Q: A tryptophan in a loop stands out in an otherwise mostly helical site on this target, a TIGR02391 family protein from Streptomyces.

The target sequence is MIDEAETAKEGAVPRFAPAQMHPVVWTAAAAHWTTHQYRVAVREASEALTVHWKTKLGRHDVDDTPFWQQTLSSGAPEPGKPKLAWPGDPVAKTIRSMRGGLEPLGKALSYLATGLNLTVRNVTTHTRDELSEQEGMERLAAYSYFARLLDKCEVRRADESASVAGPPEATGHLPVR

The starting minibinder is DDDDDDDEDEEKLESLLALQKGAEAFIEFLEENVPPDDEEAKAQIKILKKFKKRQKKLAKKYQ

Predicted starting complex, target first:
């Protein structure tokens, strides 16, 4: 179906463009969003994104905040603790952005999640300062775009001579050595 | 020691400052690592700047 052919009338000026909401984010947010629970929708999206990546990287051994801090940090990954790296410049552009690490993204995610969680806690004071739809959309879009950036990252795993290559502990990979 | 003054205003301020820092870090990453002609990135940066400004304005209530 050709929206452009039919369209011209719809549009071409997305300022806040939910049109490509990441499916992990939207699937988690949708039910809450449609009932105007914008804060919960954003929180659920953040949690779903974390679970999604913990599953992909096999990291159910760690709490969510340290998971992101470890996974997006610079430096070589440890066995069983893979990391993500930005592919366009395999070495960090500056010392601050780390070589291959995504520490700025990790800090951003950690701060956003912390801020949202603390705000939710504070609303137990009855007067609900529910997020406006605009505020919710901004946060949800940020998590959605964050999710798309993560999908573009490369997974870095410890070199194969790591302890995982040592047969004594994890027997599920016997021929590995 | 976090049990001395667990004032609601302090917790709200901390939350708003954290959101500001998160937005700053995300904007910085996008500006440094995503092509400047990426329309999604440009839209996200504008949204994050508005978000940051709004959190800053709200934080003044508790300062």
């Amino acid at each position: 179906m050709i929206d452009e052919a039919e369209t011209a009338k719809e549009g071409a000026v997305p300022r806040f463009a939910p049109a490509q909401m990441h499916p992990v984010v939207w699937t988690a947010a949708a039910a809450h969003w449609t009932t105007h629970q914008y804060r919960v929708a954003v929180r659920e999206a953040s949690e779903a994104l974390t679970v999604h990546w913990k599953t992909k990287l096999g990291r159910h051994d760690v709490d969510d905040t340290p998971f992101w801090q470890q996974t997006l940090s610079s430096g070589a990954p440890e066995p069983g603790k893979p990391k993500l790296a930005w592919p366009g410049d395999p070495v960090a552009k500056t010392i601050r952005s780390m070589r291959g690490g995504l520490e700025p993204l990790g800090k951003a995610l950690s701060y956003l999640a912390t801020g949202l969680n603390l705000t939710v806690r504070n609303v137990t004071t009855h007067t609900r300062d529910e997020l406006s739809e605009q505020e919710g959309m901004e946060r949800l879009a940020a998590y959605s775009y964050f999710a798309r950036l993560l999908d573009k990252c490369e997974v870095r795993r410890a070199d194969e001579s790591a302890s995982v290559a040592g047969p004594p502990e994890a027997t599920g990979h016997l021929p590995v050595r | 020691d976090d049990d001395d003054d667990d004032d609601e205003d302090e917790e709200k301020l901390e939350s708003l400052l954290a959101l500001q820092k998160g937005a700053e870090a995300f904007i910085e990453f996008l500006e440094e690592n995503v092509p400047p002609d990426d329309e999604e990135a440009k839209a996200q940066i504008k949204i994050l700047k508005k978000f940051k400004k709004r959190q800053k304005k709200l934080a003044k209530k508790y300062q």

How do they meet?

A: The binder's first helix makes most of the contacts, with Phe29 against that tryptophan, Trp86, and Phe26 and Leu19 on largely nonpolar target surface. Its second helix reaches target Tyr145 and Glu138. All structures and binding effects here are computed, not measured.

Q: What do the binder mutations Glu8Leu and Ala23Ile do?

A: Predicted affinity decreases. In the starting binder, Glu8 only grazes target Asn122 and Ala23 has no steady contact. The candidate cannot be placed reliably, so contacts leave the loss unexplained.

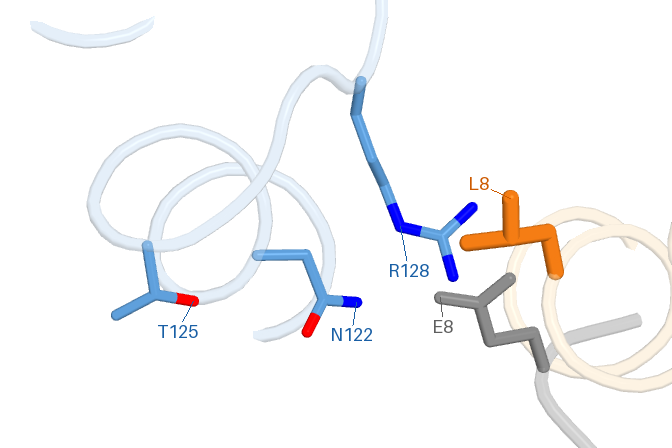
Glu8Leu is shown near target Asn122, Thr125 and Arg128, with the old side chain gray, the new one orange and target residues blue. In every panel, a dashed line is a polar contact in that particular model; the text follows the consensus of the predictions, so the two can differ.

Q: What about Phe29Met with Glu40His?

A: Predicted affinity decreases sharply. Binder Phe29 ordinarily sits among target Trp86, Leu102, Leu105 and Leu149, while Glu40 rests on target Tyr145. No dependable pose emerges; flexible methionine may fill that hydrophobic patch less well than a ring.

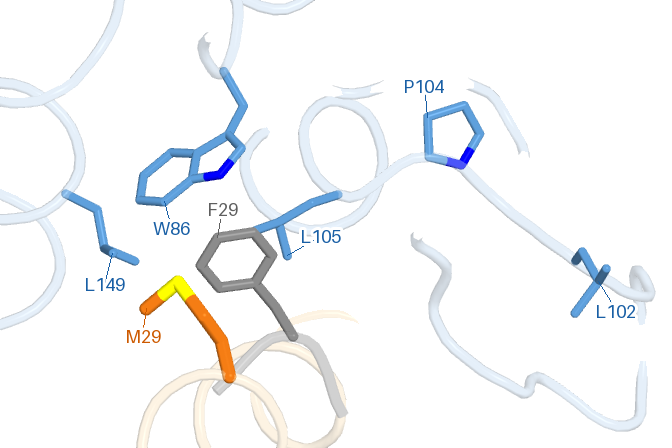
Phe29Met is shown with target Trp86, Leu102, Leu105 and Leu149.

Q: And Phe26Trp, Ala41Gln and Arg54Glu?

A: There is a large decrease in predicted affinity, with an uncertain pose. Tryptophan may crowd Phe26's place among target Leu105, Ala142 and Phe146. Arg54Glu turns the salt-bridge partner of target Glu138 into a like charge, while Ala41 only brushes target Tyr145 to begin with.

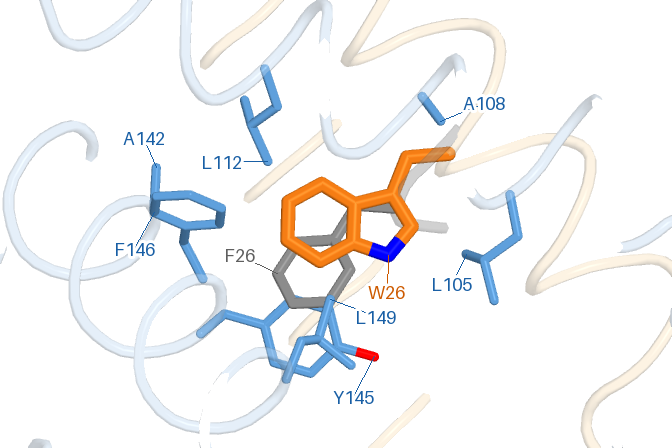
Phe26Trp appears among target Leu105, Ala142, Tyr145 and Phe146.

Q: How do Ser15Asp, Asp38Val and Lys50Leu fare?

A: Predicted affinity decreases steeply. Of the original residues, only Ser15 has steady contacts, including hydrogen bonds to target Thr119 and the Gly115 backbone. A carboxylate may fit poorly so close to that helix, though the candidate's placement is unresolved.

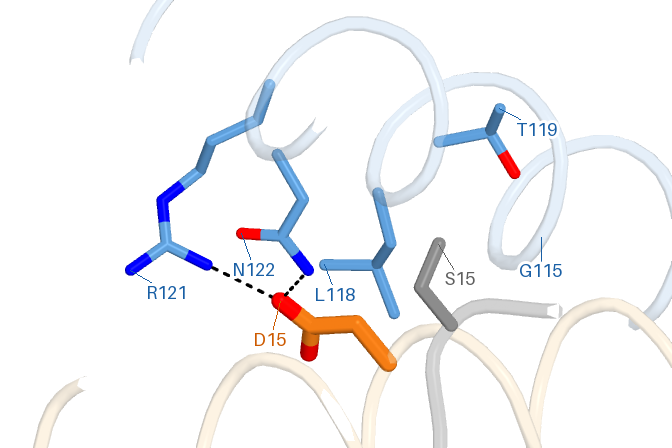
Ser15Asp is drawn beside target Gly115, Leu118 and Thr119.

Q: What follows from Glu8Gln, Glu32Gln and Asp38Thr?

A: Predicted affinity decreases greatly, and no clear pose results. Glu32Gln removes the charge that pairs with target Arg96. That is a plausible cause, since binder Glu8 and Asp38 have little or no contact, but all three mutations remove negative charge.

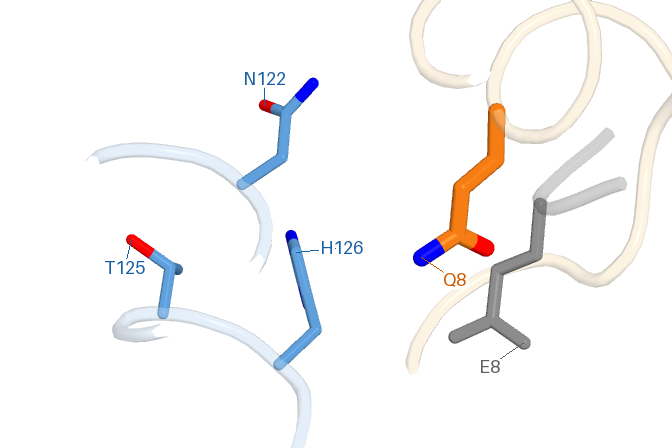
Glu8Gln is shown near target Asn122, Thr125 and His126.

Q: What about Ala25Phe, Asn33Lys and Gln44Met?

A: Predicted affinity increases greatly, making this the best design so far, and all three mutations carry forward. Where Ala25 touches only target Ala108, Phe25 also covers Pro104, Lys107 and Tyr111. Lys33 trades a backbone hydrogen bond to target Trp86 for packing on Trp86 and Gly101 and a salt bridge with Asp89.

On the second helix, Met44 keeps glutamine's contact with target Tyr145 and adds Ala141 and Ala142. Binder Glu28 also gains target Pro104. Burying more nonpolar surface probably helps, though no single mutation can take the credit.

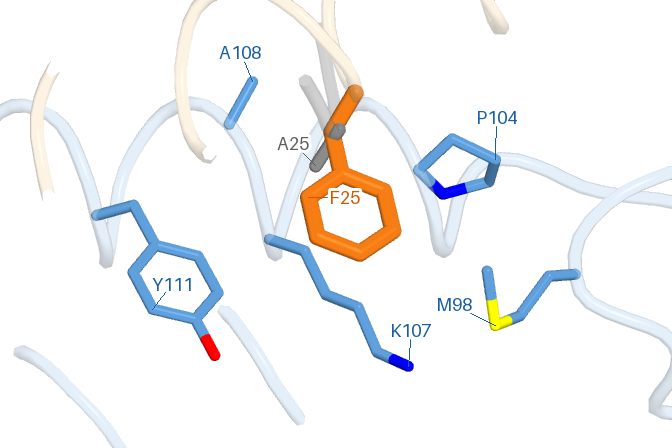
Ala25Phe appears with target Pro104, Lys107, Ala108 and Tyr111.

Q: On that background, what do Leu19Ser, Phe25Val and Lys46Leu do?

A: They decrease predicted affinity. Ser19 only skims target Leu112 and Gly115, where leucine packs, and Val25 loses target Lys107 and Tyr111. Leu46 newly reaches target Pro14, but the pose shifts and binder Ser15 loses its hydrogen bond. The smaller side chains seem to leave the interface underfilled.

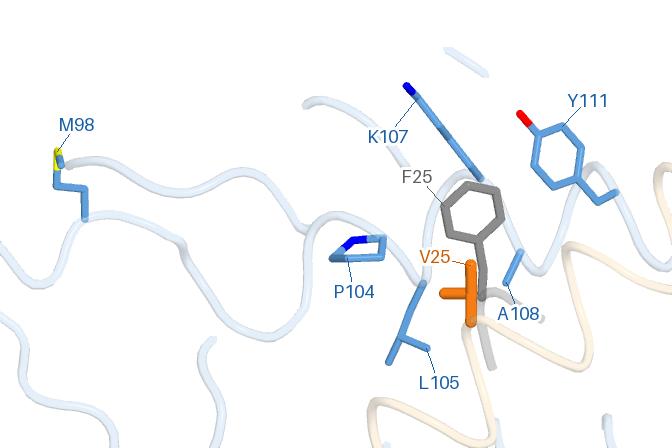
Phe25Val is drawn with target Pro104, Lys107, Ala108 and Tyr111.

Q: And Ala18His with Phe51Ile?

A: Predicted affinity increases, so both mutations join the best design so far. His18 extends alanine's contact with target Thr114 to Tyr111 and Gly115. Ile51 keeps target Arg139 but gives up phenylalanine's contact with Leu112. The histidine ring's broader coverage may explain the gain, although the two effects are not separated.

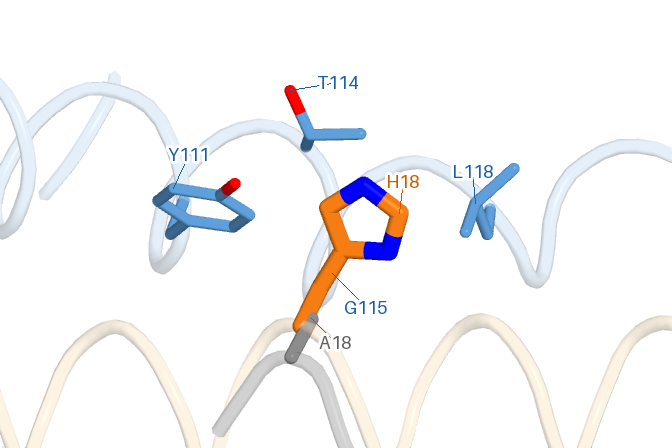
Ala18His is shown beside target Tyr111, Thr114 and Gly115.

Q: From there, what happens with Phe25Glu, Lys33Asp and Met44Phe?

A: Predicted affinity decreases sharply, leaving no trustworthy pose. Carboxylates replace the ring lying on target Pro104 and Tyr111 and the lysine lying on target Trp86, probably a poor match for those surfaces. Phenylalanine may also be too rigid for methionine's place by target Ala141.

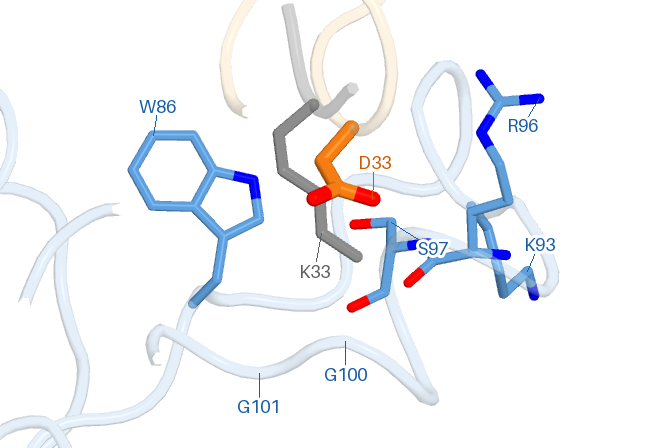
Lys33Asp appears near target Trp86, Arg96 and Gly101.

Q: What about Leu19Ser, Glu40Val and Met44Tyr?

A: A large decrease in predicted affinity follows, and the placement is unclear. Serine shortens the side chain covering target Leu112 and Leu116, and valine cannot keep Glu40's salt bridge with target Arg148. Tyrosine may crowd target Ala141 and Ala142, where methionine fits.

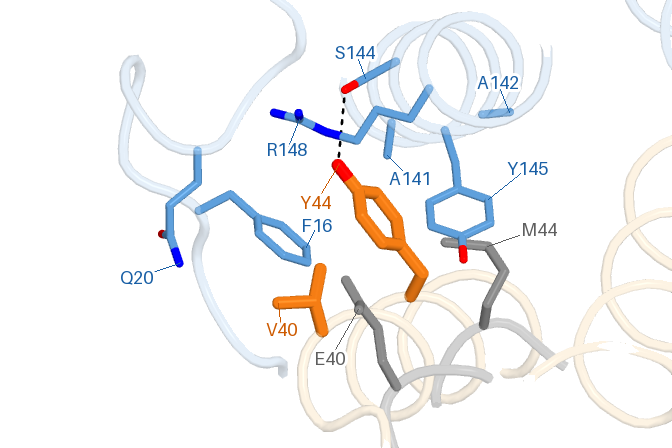
Met44Tyr and Glu40Val are drawn with target Ala141, Ala142, Tyr145 and Arg148.

Q: How do Glu14Lys, Lys21Glu and Ala41Val compare?

A: Predicted affinity decreases markedly. Binder position 14 loses target Leu118, while position 21 still meets target Tyr111 and position 41 still grazes target Tyr145. Binder Ser15 loses its hydrogen bond to target Gly115, and His18 its packing there. The charge reversals may unsettle the first helix, despite a salt bridge gained between binder Arg54 and target Glu138.

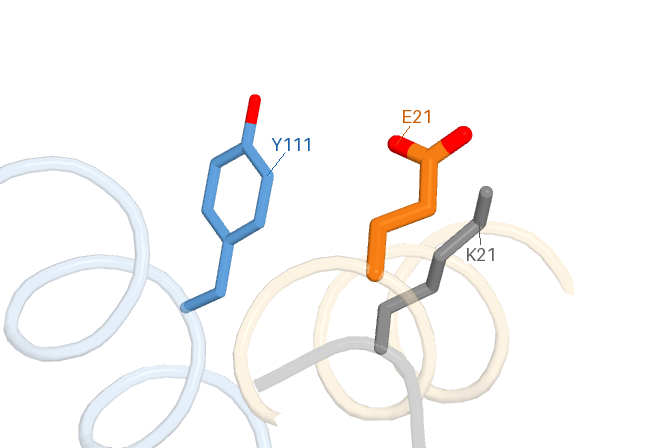
Lys21Glu is shown beside target Tyr111.

Q: And His18Leu with Phe26Lys?

A: Predicted affinity decreases steeply, without a reliable pose. Binder Phe26 lies among target Leu105, Phe146 and Leu149, where burying a charge would likely be costly. Leucine also replaces the histidine ring against target Tyr111, so either mutation could contribute.

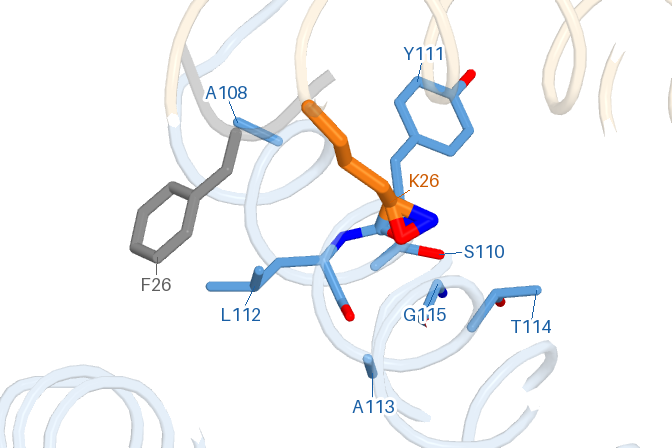
Phe26Lys appears with target Ala108, Tyr111 and Leu112.

Q: What do Gly22Ile and Phe26Trp give?

A: They greatly decrease predicted affinity. Binder Gly22 lightly touches target Ala108, Tyr111 and Leu112, one helical turn from the well-packed Phe26. Enlarging both could hold the helix away from the target, though the new arrangement is uncertain.

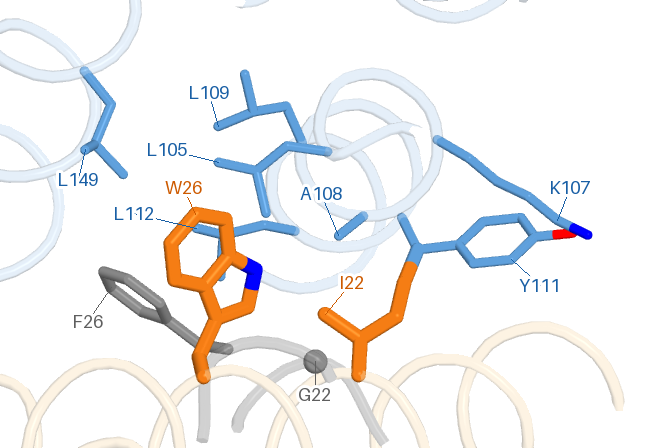
Phe26Trp and Gly22Ile are shown with target Leu105, Ala108, Tyr111 and Leu112.

Q: What about Glu11Asp, Lys21Leu and Ile47Ser?

A: Predicted affinity decreases heavily, and the candidate has no settled placement. Aspartate may be too short for Glu11's salt bridge with target Arg121. The other mutations alter side chains resting on target Tyr111 and Glu138, so the cause remains open.

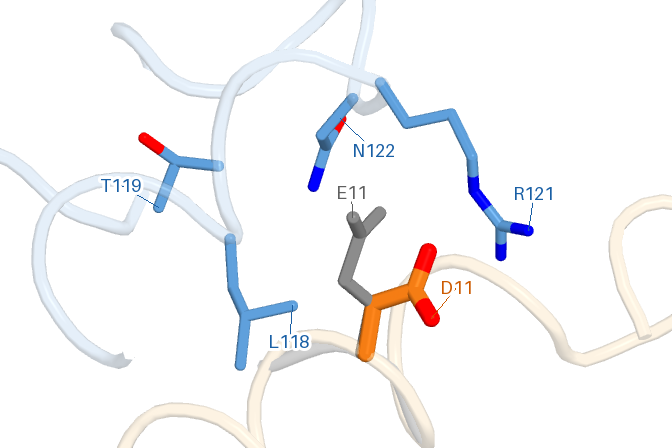
Glu11Asp, laid onto the earlier design's pose, is shown near target Leu118 and Arg121.

Q: And Glu8Arg, Gly22Ala and Ile51Arg?

A: The decrease in predicted affinity is large, with the pose in doubt. Arg51 would bring positive charge to isoleucine's place against target Arg139, and even alanine may crowd binder position 22. The original Glu8 scarcely reaches target Asn122.

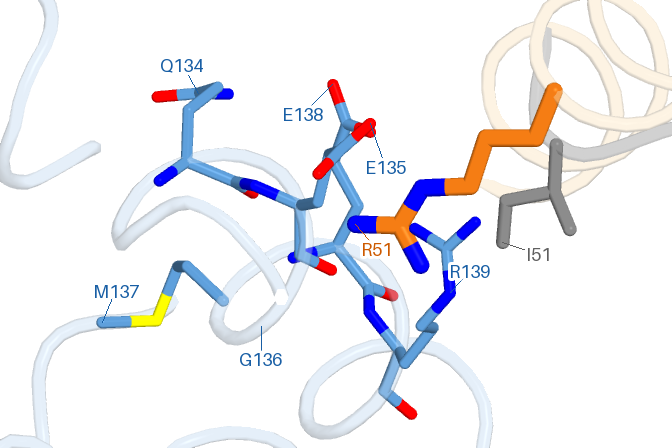
Ile51Arg, laid onto the earlier design's pose, appears near target Glu135, Glu138 and Arg139.

Q: How do Asp7Tyr, Ser15Thr and Glu28Phe fare?

A: Predicted affinity decreases. Thr15 touches target Gly115 and Thr119 but lacks serine's hydrogen bond to the Gly115 backbone. Phe28 keeps target Pro104 and adds Met98, while binder position 7 stays out of steady contact. Binder His18, Leu19 and Ile51 all lose some packing, suggesting a less snug fit.

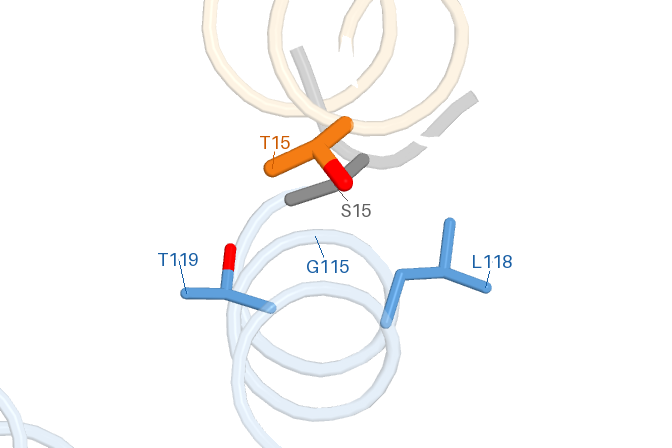
Ser15Thr is drawn with target Gly115, Leu118 and Thr119.

Q: What happens with Val34Tyr, Glu40Tyr and Ile47Asn?

A: Predicted affinity decreases sharply. In the binder's loop, where valine makes only glancing contact, Tyr34 packs against target Trp86 and Leu149 and hydrogen-bonds to Lys152. Asn47 adds a hydrogen bond to the backbone of target Glu138. Tyr40 gains target Phe16 but loses the Arg148 salt bridge, and binder Ser15 loses its bond to target Gly115. Those losses may outweigh the additions.

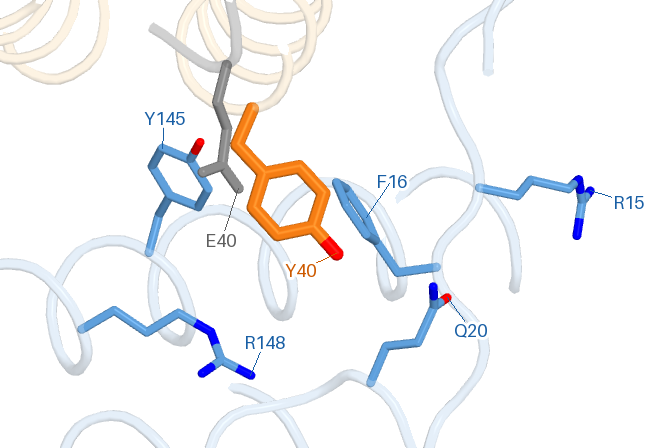
Glu40Tyr is shown with target Phe16, Tyr145 and Arg148.

Q: Which design is best overall?

A: The one carrying Ala18His, Ala25Phe, Asn33Lys, Gln44Met and Phe51Ile. Its predicted affinity increases greatly over the start, and its interface is modelled with confidence.

Its sequence is DDDDDDDEDEEKLESLLHLQKGAEFFIEFLEEKVPPDDEEAKAMIKILKKIKKRQKKLAKKYQ

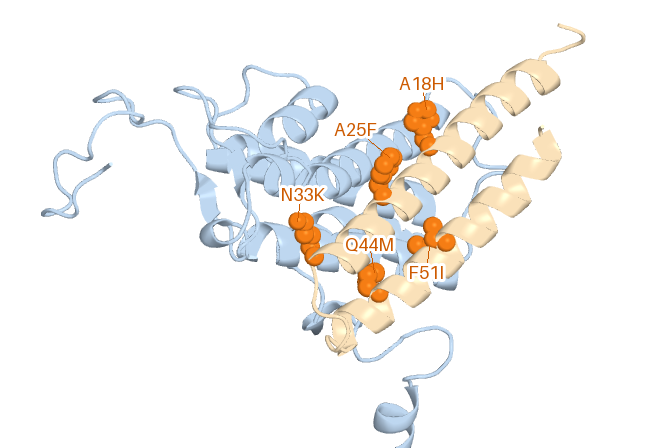
The final complex shows the target in pale blue and the binder in pale orange, with side chains that differ from the start as orange spheres.

Q: So what does this target want from a binder?

A: The predictions favor a hydrophobic face on the first helix: Leu19 on target Leu112, Phe25 across target Pro104 and Tyr111, and Phe26 and Phe29 around target Leu105 and Leu149. Alongside it, they favor a small hydrogen-bonding Ser15 and the ring of His18 at target Gly115, glycine at binder position 22, and a long Lys33 against target Trp86.

On the second helix, flexible, nonpolar Met44 appears to suit target Ala141, Ala142 and Tyr145. Around the edges, binder Glu11, Glu40, Lys50 and Arg54 pair with target Arg121, Arg148, Glu138 and Glu135, respectively.

The predictions disfavor charged or smaller residues on the hydrophobic face, extra bulk at binder positions 15, 22 and 26, aromatic rings at 44, and disrupted charge pairs. Because every candidate combines mutations, these preferences for individual positions remain inferences.